# Side-chain preferences of an antibody Fv directed at an EthD domain-containing protein

A phenylalanine on a helical stretch of the target, an EthD domain-containing protein, marked the site studied here. Its ring lay where two VH loops of the starting antibody Fv met, while VL faced a neighbouring helical surface rich in aromatic residues.

Target sequence: MDAPKKLVRFDTYVKRHPSLTVEEFHRQWTEVHAQLLKHWLECHGVHRYTIFHPLRSEQGHHIGPAAAPSTLDFDGHAEILVDSLDIIKALQEDPYYKAVIEPDESNLIDFQSVRHIIGYEEVWVLDGKAV

Starting Fv: VH: QVQLVQSGAEVKKPGASVKVSCKASGYGIAQGPINWMRQAPGQGLEWMGWIRNRWSDSTYADKFQGRVTFTLDTSISTAYMELSRLRSDDTAVYYCARVVYIKGKIRGYWGQGTLVTVSS VL: DVVMTQSPLSLPVTLGQPASISCRSSQSLVFFGGYQALHWYLQKPGQSPQLLIYLATIRLSGVPDRFSGSGSGTDFTLKISRVEAEDVGVYYCMQTAQTPYTFGQGTKLEIK

Predicted starting complex, target first:
């Protein structure tokens, strides 16, 4: 059996745009932003696109282990899984990104807060089964 | 008030460089791409390129590649365009511009323009 | 590079009459979702250019509804249903489908 190809995972961590409440941010991300992206990402051959909504206490604090100092302070996270870095570059340069996605992002997130990390994903348990 | 305000006119000799500033107010400079255009006297518009904080990248039109550099200083909400090895045919009004969405509405903003005159 | 060709380059119009400006691209400007990467600008005398129409058909806030954009692929049109004195200036189309972004040569609209 040939060695499995290593897919590239591209992660984006964000804080919401200052004009949005936490609730507005999560709703707009799900109901507007993700809808704009999903078919376009499919067309570019993206294997997976997920958005992550941090859990919060009744007081609005991020829920985390043992106390806040070790917990990341972001409002959301998105990941995409692709065959290569060339696809990431193609997404960034695409007219649809520049004309539709980036403008929507500018109302959703604080661009100066954005942090990226790129790496490989290894899956050892999937859907409750060792792989 | 969303606004782009550029630095004042400059007179340069061939071979020199010029650095034009573009200060954003009312909408942060980092929150979308900044495009640079120019317009020679009595002529049409020409796109020079753009700079984008979101991905820390720039694109330059081929004819300016190697002569133009765009930079951002987000701490003072200012974009810069520097054009080197100036020629007389670089005499033009230089503009910064952006398109933004505010509450779902598209808005276009252009700086007032900066005249750069290159003469011997 | 994508070449943008405007016609006419000079457009004298009688006040109150319609005007039509054509813009043709050397390559299709269609991108994902059926959008057209074509924009219209007006540069009034002594002013910076201002965006009128975005993505071929979307009129910006504050632009009178007598302005409309249409077209697809490589052929685009800006129409003014009834020309007013304030419409005088040079009209440019611009494509943003691929770099370098390019403008048409401009159409100078004048009242005759």
């Amino acid at each position: 059996m040939d060695a499995p190809k290593k897919l590239v995972r591209f992660d984006t961590y964000v804080k919401r745009h200052p004009s949005l409440t936490v609730e507005e941010f999560h709703r707009q991300w799900t109901e507007v932003h993700a809808q704009l992206l999903k078919h376009w990402l499919e067309c570019h051959g993206v294997h997976r696109y997920t958005i992550f909504h941090p859990l919060r206490s009744e007081q609005g604090h991020h829920i985390g282990p043992a106390a806040a100092p070790s917990t990341l302070d972001f409002d959301g996270h998105a990941e995409i899984l692709v065959d290569s870095l060339d696809i990431i570059k193609a997404l960034q340069e695409d007219p649809y990104y520049k004309a539709v996605i980036e403008p929507d992002e500018s109302n959703l997130i604080d661009f100066q807060s954005v942090r990226h990390i790129i790496g490989y994903e290894e899956v050892w348990v999937l859907d409750g089964k060792a792989v | 008030q969303v606004q782009l305000v550029q630095s004042g006119a400059e007179v340069k000799k061939p071979g020199a460089s010029v650095k034009v500033s573009c200060k954003a107010s009312g909408y942060g400079i980092a929150q979308g791409p900044i495009n640079w255009m120019r317009q020679a006297p009595g002529q049409g518009l020409e796109w020079m390129g753009w700079i984008r904080n979101r991905w820390s990248d720039s694109t330059y039109a081929d004819k300016f590649q190697g002569r133009v550099t765009f930079t951002l200083d987000t701490s003072i909400s200012t974009a810069y365009m520097e054009l080197s090895r100036l020629r007389s045919d670089d005499t033009a009004v230089y503009y910064c511009a952006r398109v933004v969405y505010i509450k779902g509405k598209i808005r276009g903003y252009w700086g007032q323009g900066t005249l750069v005159t290159v003469s011997s | 590079d994508v070449v943008m060709t405007q016609s006419p380059l000079s457009l004298p119009v009688t006040l109150g009459q319609p005007a039509s400006i054509s813009c043709r691209s050397s390559q299709s400007l269609v991108f994902f979702g059926g959008y057209q990467a074509l924009h219209w600008y007006l540069q009034k005398p002594g002013q910076s250019p201002q965006l009128l129409i975005y993505l071929a058909t979307i009129r910006l806030s504050g632009v009178p509804d007598r302005f409309s954009g249409s077209g697809s692929g490589t052929d685009f049109t800006l129409k003014i249903s009834r020309v007013e004195a304030e419409d005088v200036g040079v009209y440019y189309c611009m494509q943003t489908a691929q770099t370098p972004y390019t403008f048409g040569q401009g159409t100078k609209l004048e009242i005759k």

All structures and binding changes were computed from modelled interfaces, and none was measured. Residues were numbered sequentially along each chain, not by an antibody convention. Each mutant was built on and compared with the current lead, initially the starting Fv.

## VH A30L

VH Ala30, in CDR-H1, rested against target Gln112. Given A30L, the mutant was expected to fall far short of the current lead in binding the target. Leucine still met Gln112, but VH Arg54 lost its hydrogen bond to target His116. The longer side chain may have crowded this position and disturbed the adjacent CDR-H2.

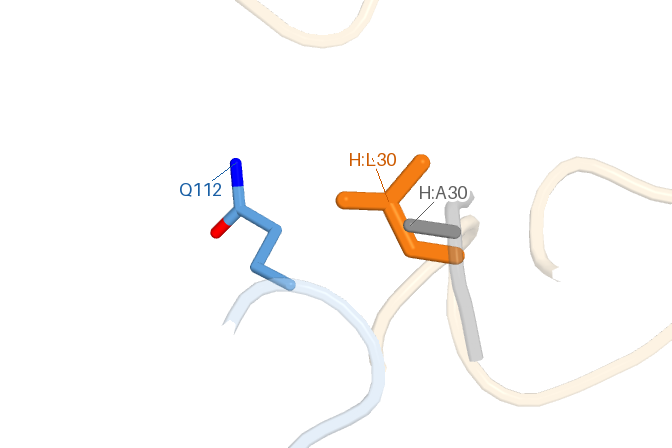
VH A30L beside target Gln112, with the old side chain in gray, the new one in orange and the target in blue. Dashes in these pictures mark polar contacts in a single prediction; some don't hold up in repeat predictions, and the text doesn't count them.

## VH Y27Q/Q31I

In CDR-H1, VH Tyr27 hydrogen-bonded to target Ser106, while VH Gln31 lay against target Phe111 and bonded to the backbone of Ser106, Ile109 and Phe111. In the Y27Q/Q31I mutant, predicted recognition of the target was poorer. Gln27 found no lasting partner, Ile31 kept only the packing against Phe111, and VH Ala30 parted from target Gln112. The lost hydrogen bonds were a likely cause, although this mutant could not separate the two mutations.

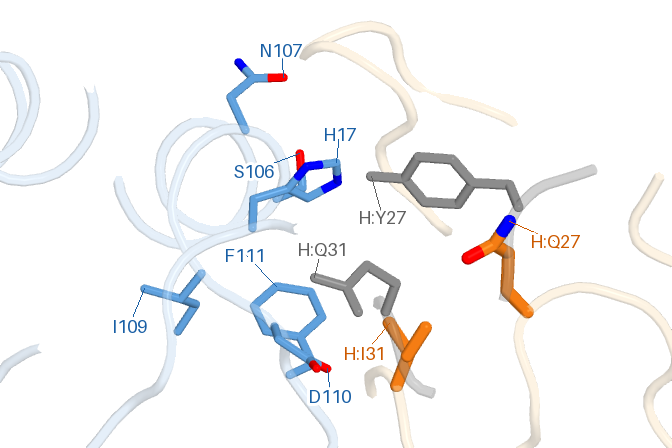
VH Y27Q/Q31I, with target Ser106, Ile109 and Phe111 among the residues drawn.

## VL L55G

VL Leu55, in CDR-L2, only grazed target Ala99. L55G probably impaired binding severely. Glycine made no persistent contact, VL Tyr35 lost touch with target Tyr96, and VH Arg54 gained contact with target Val114. Leucine's marginal contact hardly explained so large an effect. It may instead have supported nearby VL side chains, which a flexible glycine could not do.

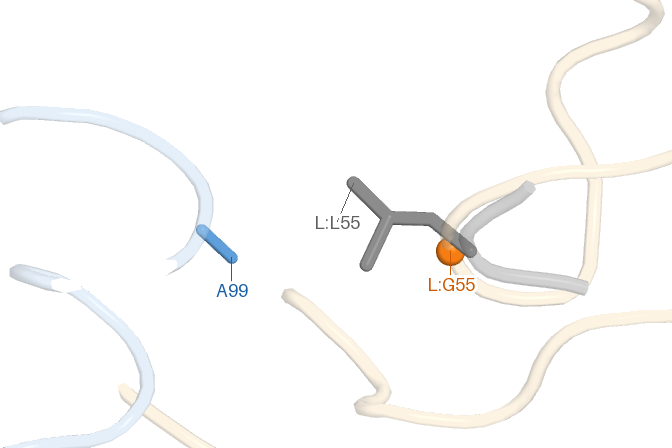
VL L55G beside target Ala99.

## VH N53Y

VH Asn53, in CDR-H2, lay just within reach of target Phe111 and Gln112. Given N53Y, the mutant was expected to surpass the current lead in binding by a wide margin. Tyrosine settled against both residues, suggesting that its ring filled space that the short, polar asparagine had left open. This mutant became the current lead, and N53Y was carried forward.

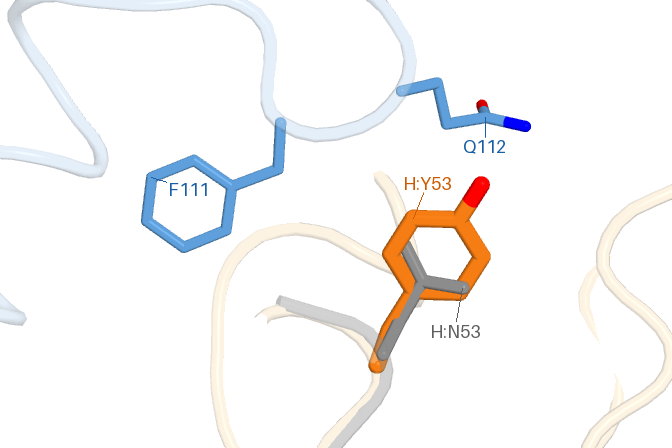
VH N53Y beside target Phe111 and Gln112.

## VH D57R

VH Asp57, also in CDR-H2, placed its negative charge near that of target Glu93. In the D57R mutant, modelled recognition of the target was poorer. Arginine did form a salt bridge with Glu93 and a hydrogen bond to target Gln92. However, VH Arg52 lost its own bond to the Gln92 backbone and now lay against target Glu102 and the positively charged Lys98. Unsettling Arg52 may have cost more than the new charge pair returned.

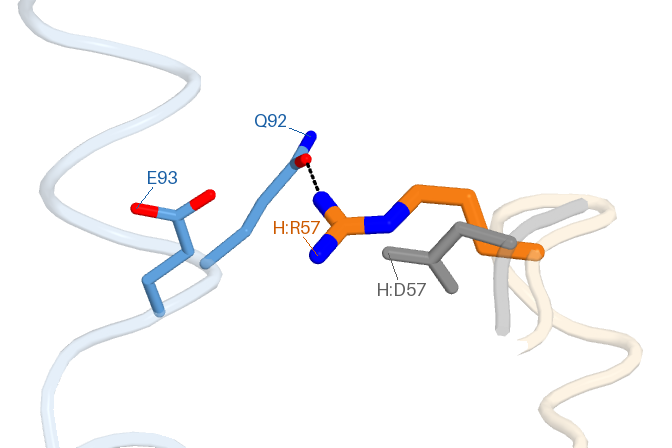
VH D57R beside target Gln92 and Glu93.

## VH Q31S/R52S

In the current lead, VH Gln31 bonded to the target backbone around Phe111, and VH Arg52 bonded to the backbone of target Gln92 while forming salt bridges with Glu93 and Glu102. Q31S/R52S probably weakened binding greatly. Ser31 merely brushed Ser106 and Phe111, and Ser52 offered only a hydrogen bond to Glu102. VH Tyr27 switched its bond from target Ser106 to Asn107, VH Trp50 met target Lys98, and VL Tyr54 left target Ala99. Serine seemed too short to reproduce either polar network, though each mutation's share remained unknown.

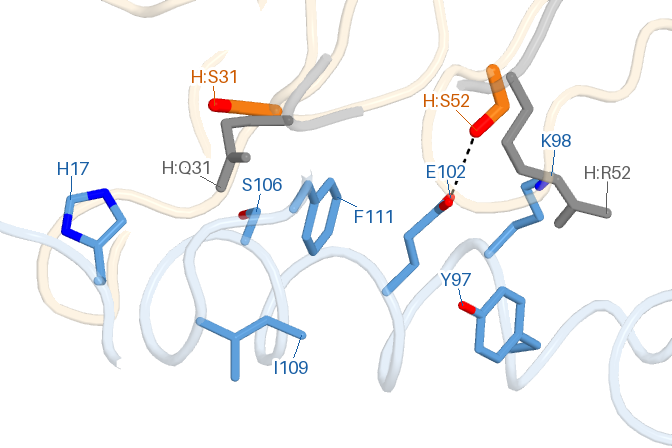
VH Q31S/R52S, with target Lys98, Glu102, Ser106 and Phe111 among the residues drawn.

## VH G104N

VH Gly104, in CDR-H3, had no regular contact with the target. Given G104N, the mutant was expected to roughly equal the current lead in binding. Asparagine also stayed clear of the target, so the loop apparently accepted a side chain without profiting from it. The mutation was not retained.

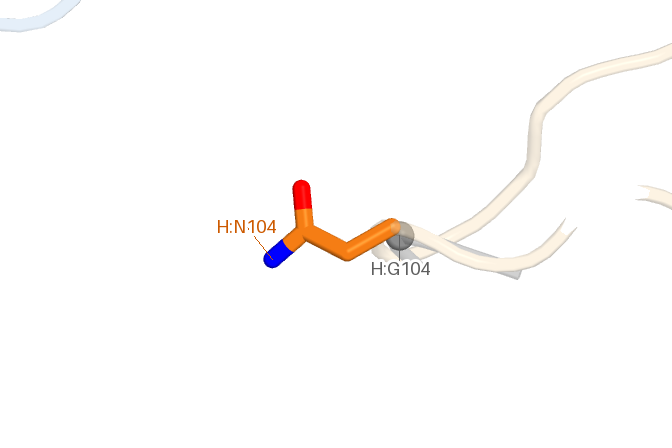
VH G104N, with no target residue near enough to be drawn.

## VL Y35L

VL Tyr35, in CDR-L1, leaned on target Tyr96 and Val100. In the Y35L mutant, predicted recognition of the target was essentially intact. Leucine kept the Tyr96 contact and gave up Val100, which suggested that nonpolar contact with Tyr96 was sufficient here. The current lead kept its tyrosine.

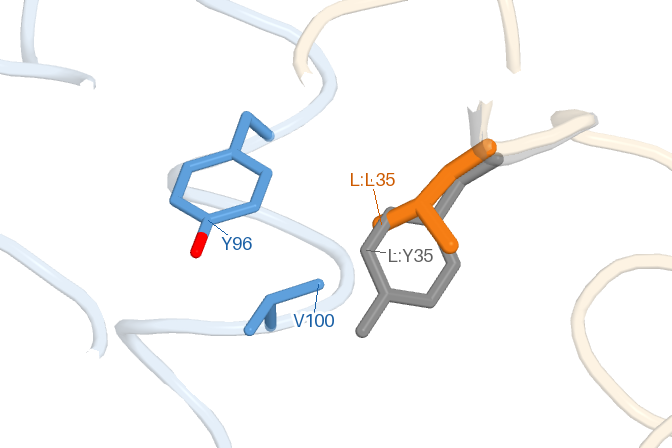
VL Y35L beside target Tyr96 and Val100.

## VL T96N

VL Thr96, in CDR-L3, did not consistently engage the target. T96N probably made little difference to binding. Asparagine found no partner either, so exchanging these small polar residues appeared to leave the interface alone. Threonine was kept.

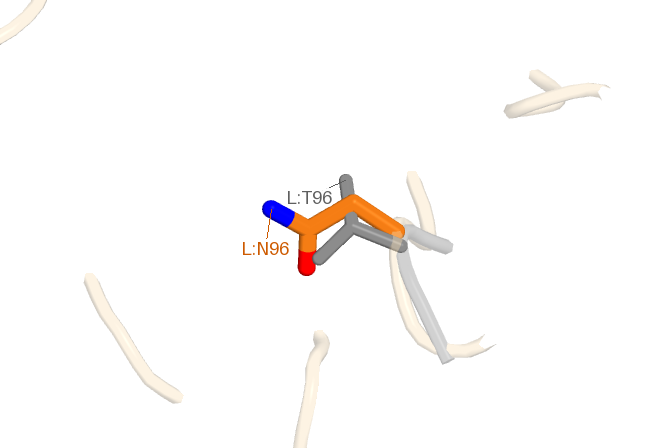
VL T96N, with no target residue close enough to appear.

## VH A30V

VH Ala30 still rested against target Gln112 in the current lead. Given A30V, the mutant was expected to bind about as well as that lead. Valine preserved the contact but was not carried forward. The position seemed to have room for valine but not leucine, although leucine had been tested before VH Tyr53 was present.

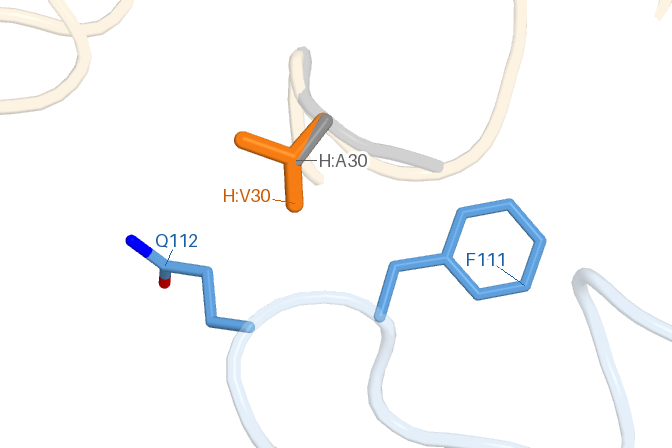
VH A30V beside target Phe111 and Gln112.

## VH Y27S

VH Tyr27 supplied a hydrogen bond to target Ser106. In the Y27S mutant, computed recognition of the target was about unchanged. Serine made no lasting contact, so the bond appeared dispensable. This pointed indirectly to Q31I as the costlier part of Y27Q/Q31I, though both the substitution and the background differed. Tyr27 stayed in the current lead.

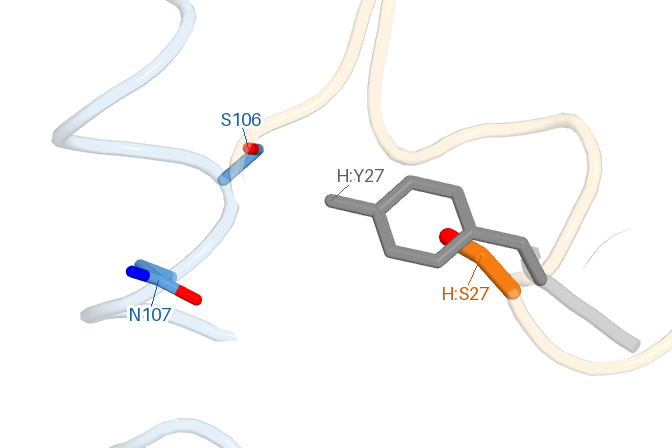
VH Y27S beside target Ser106 and Asn107.

## VH Q31L/W55S

VH Gln31 bonded to the target backbone, while VH Trp55, in CDR-H2, nestled among target Phe10, Gln92, Tyr97 and His116 and hydrogen-bonded to Tyr97. Q31L/W55S probably impaired binding severely. The Fv could no longer be placed reliably on the target, so no new contacts could be assigned. Removing a hydrogen-bonding amide and a large aromatic ring together plausibly left VH poorly anchored, but neither loss was isolated.

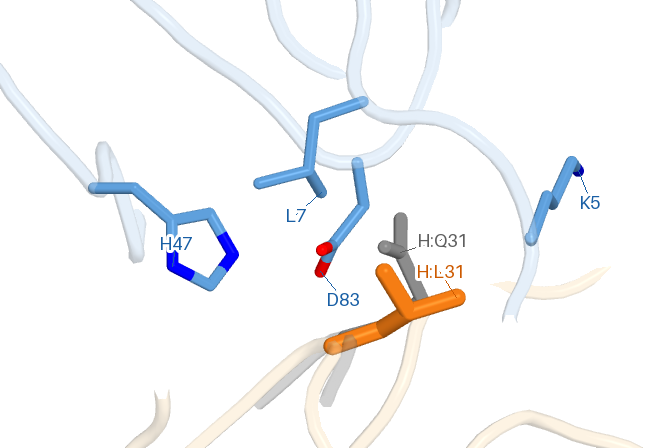
VH Q31L, with the old binder laid onto the new pose and target Lys5, Leu7, His47 and Asp83 drawn.

## VL F31L/T99E

VL Phe31, in CDR-L1, covered target Pro95, Tyr96 and Ala99, whereas VL Thr99, in CDR-L3, had no settled partner. Given F31L/T99E, the mutant was expected to surpass the current lead in binding the target. Leu31 retained Pro95 and Tyr96, Glu99 formed a salt bridge with target Lys98, and the backbone of VH Tyr101 gained a hydrogen bond to target Ser106. The charge pair offered a plausible explanation, but neither mutation was tested alone. Both were carried into the new current lead.

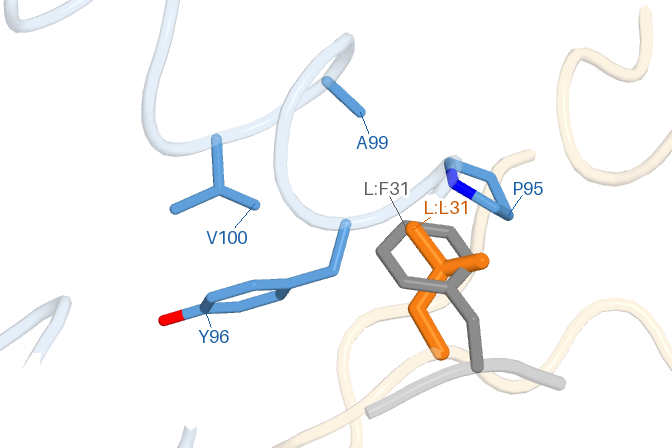
VL F31L beside target Pro95, Tyr96, Ala99 and Val100.

## VH Q31L/VL Y35W

VH Gln31 now touched target Asp110 as well as Phe111 and retained its bonds to the target backbone, while VL Tyr35 contacted target Tyr96 and Val100. In the Q31L/Y35W mutant, predicted recognition of the target was poorer. Leu31 only skimmed Phe111, and Trp35 held Tyr96 without Val100. VH Tyr27 and Tyr101 lost their bonds to target Ser106, the former meeting target His17 and the latter bonding backbone to backbone with target Pro103. Loss of the glutamine amide again fitted the outcome, although the bulkier tryptophan could have contributed.

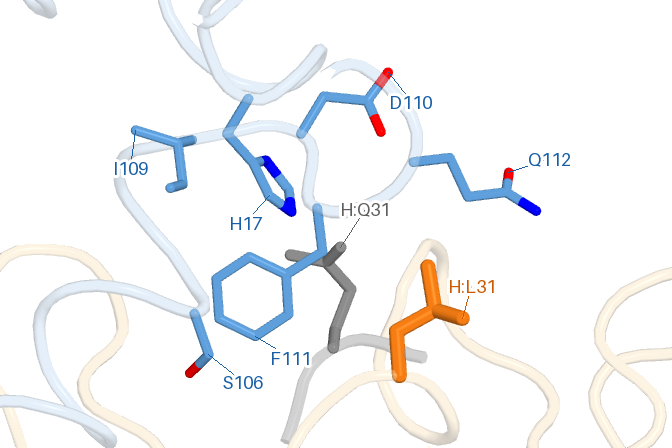
VH Q31L, with target Ser106, Ile109, Asp110 and Phe111 among the residues drawn.

## VH N53Y with VL F31L/T99E

The best design of the series combined VH N53Y with VL F31L/T99E. It was predicted to bind far better than the starting Fv, and its interface was modelled with confidence.

Final Fv: VH: QVQLVQSGAEVKKPGASVKVSCKASGYGIAQGPINWMRQAPGQGLEWMGWIRYRWSDSTYADKFQGRVTFTLDTSISTAYMELSRLRSDDTAVYYCARVVYIKGKIRGYWGQGTLVTVSS VL: DVVMTQSPLSLPVTLGQPASISCRSSQSLVLFGGYQALHWYLQKPGQSPQLLIYLATIRLSGVPDRFSGSGSGTDFTLKISRVEAEDVGVYYCMQTAQEPYTFGQGTKLEIK

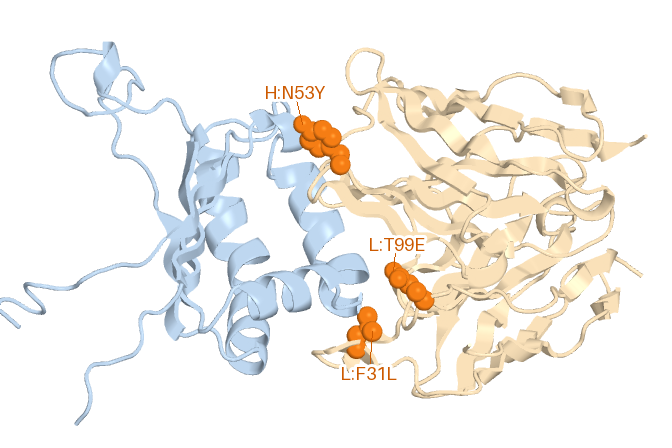
The whole final complex, with the target in pale blue, the binder in pale orange and the side chains that differ from the start as orange spheres.

## What the predictions favored

The predictions favored aromatic bulk and long polar side chains in VH. Tyr53, set against target Phe111 and Gln112, gave the clearest gain attributable to one mutation. Around it, Trp55 occupied the surface by target Phe10, Tyr97 and His116, Gln31 bonded to the target backbone, and Arg52 paired with target Glu102. Every mutant lacking Gln31, Arg52 or Trp55 was predicted to bind less well, although all were double mutants.

In VL, the models favored nonpolar side chains at positions 31 and 35 around target Tyr96, where leucine could serve, and an acidic residue at position 99 facing target Lys98, at least in combination with Leu31. VL Phe32 covered target His39, Trp40, Cys43 and Tyr96 but was never varied. VH positions 27 and 104 and VL position 96 tolerated the small polar residues tested singly.

The changes to avoid, by these predictions, were leucine in place of a compact alanine or valine at VH position 30, glycine at VL position 55, and arginine at VH position 57. Each came with a lost contact at another binder residue, suggesting that a side chain had to suit its neighbours in the Fv as well as the target surface opposite.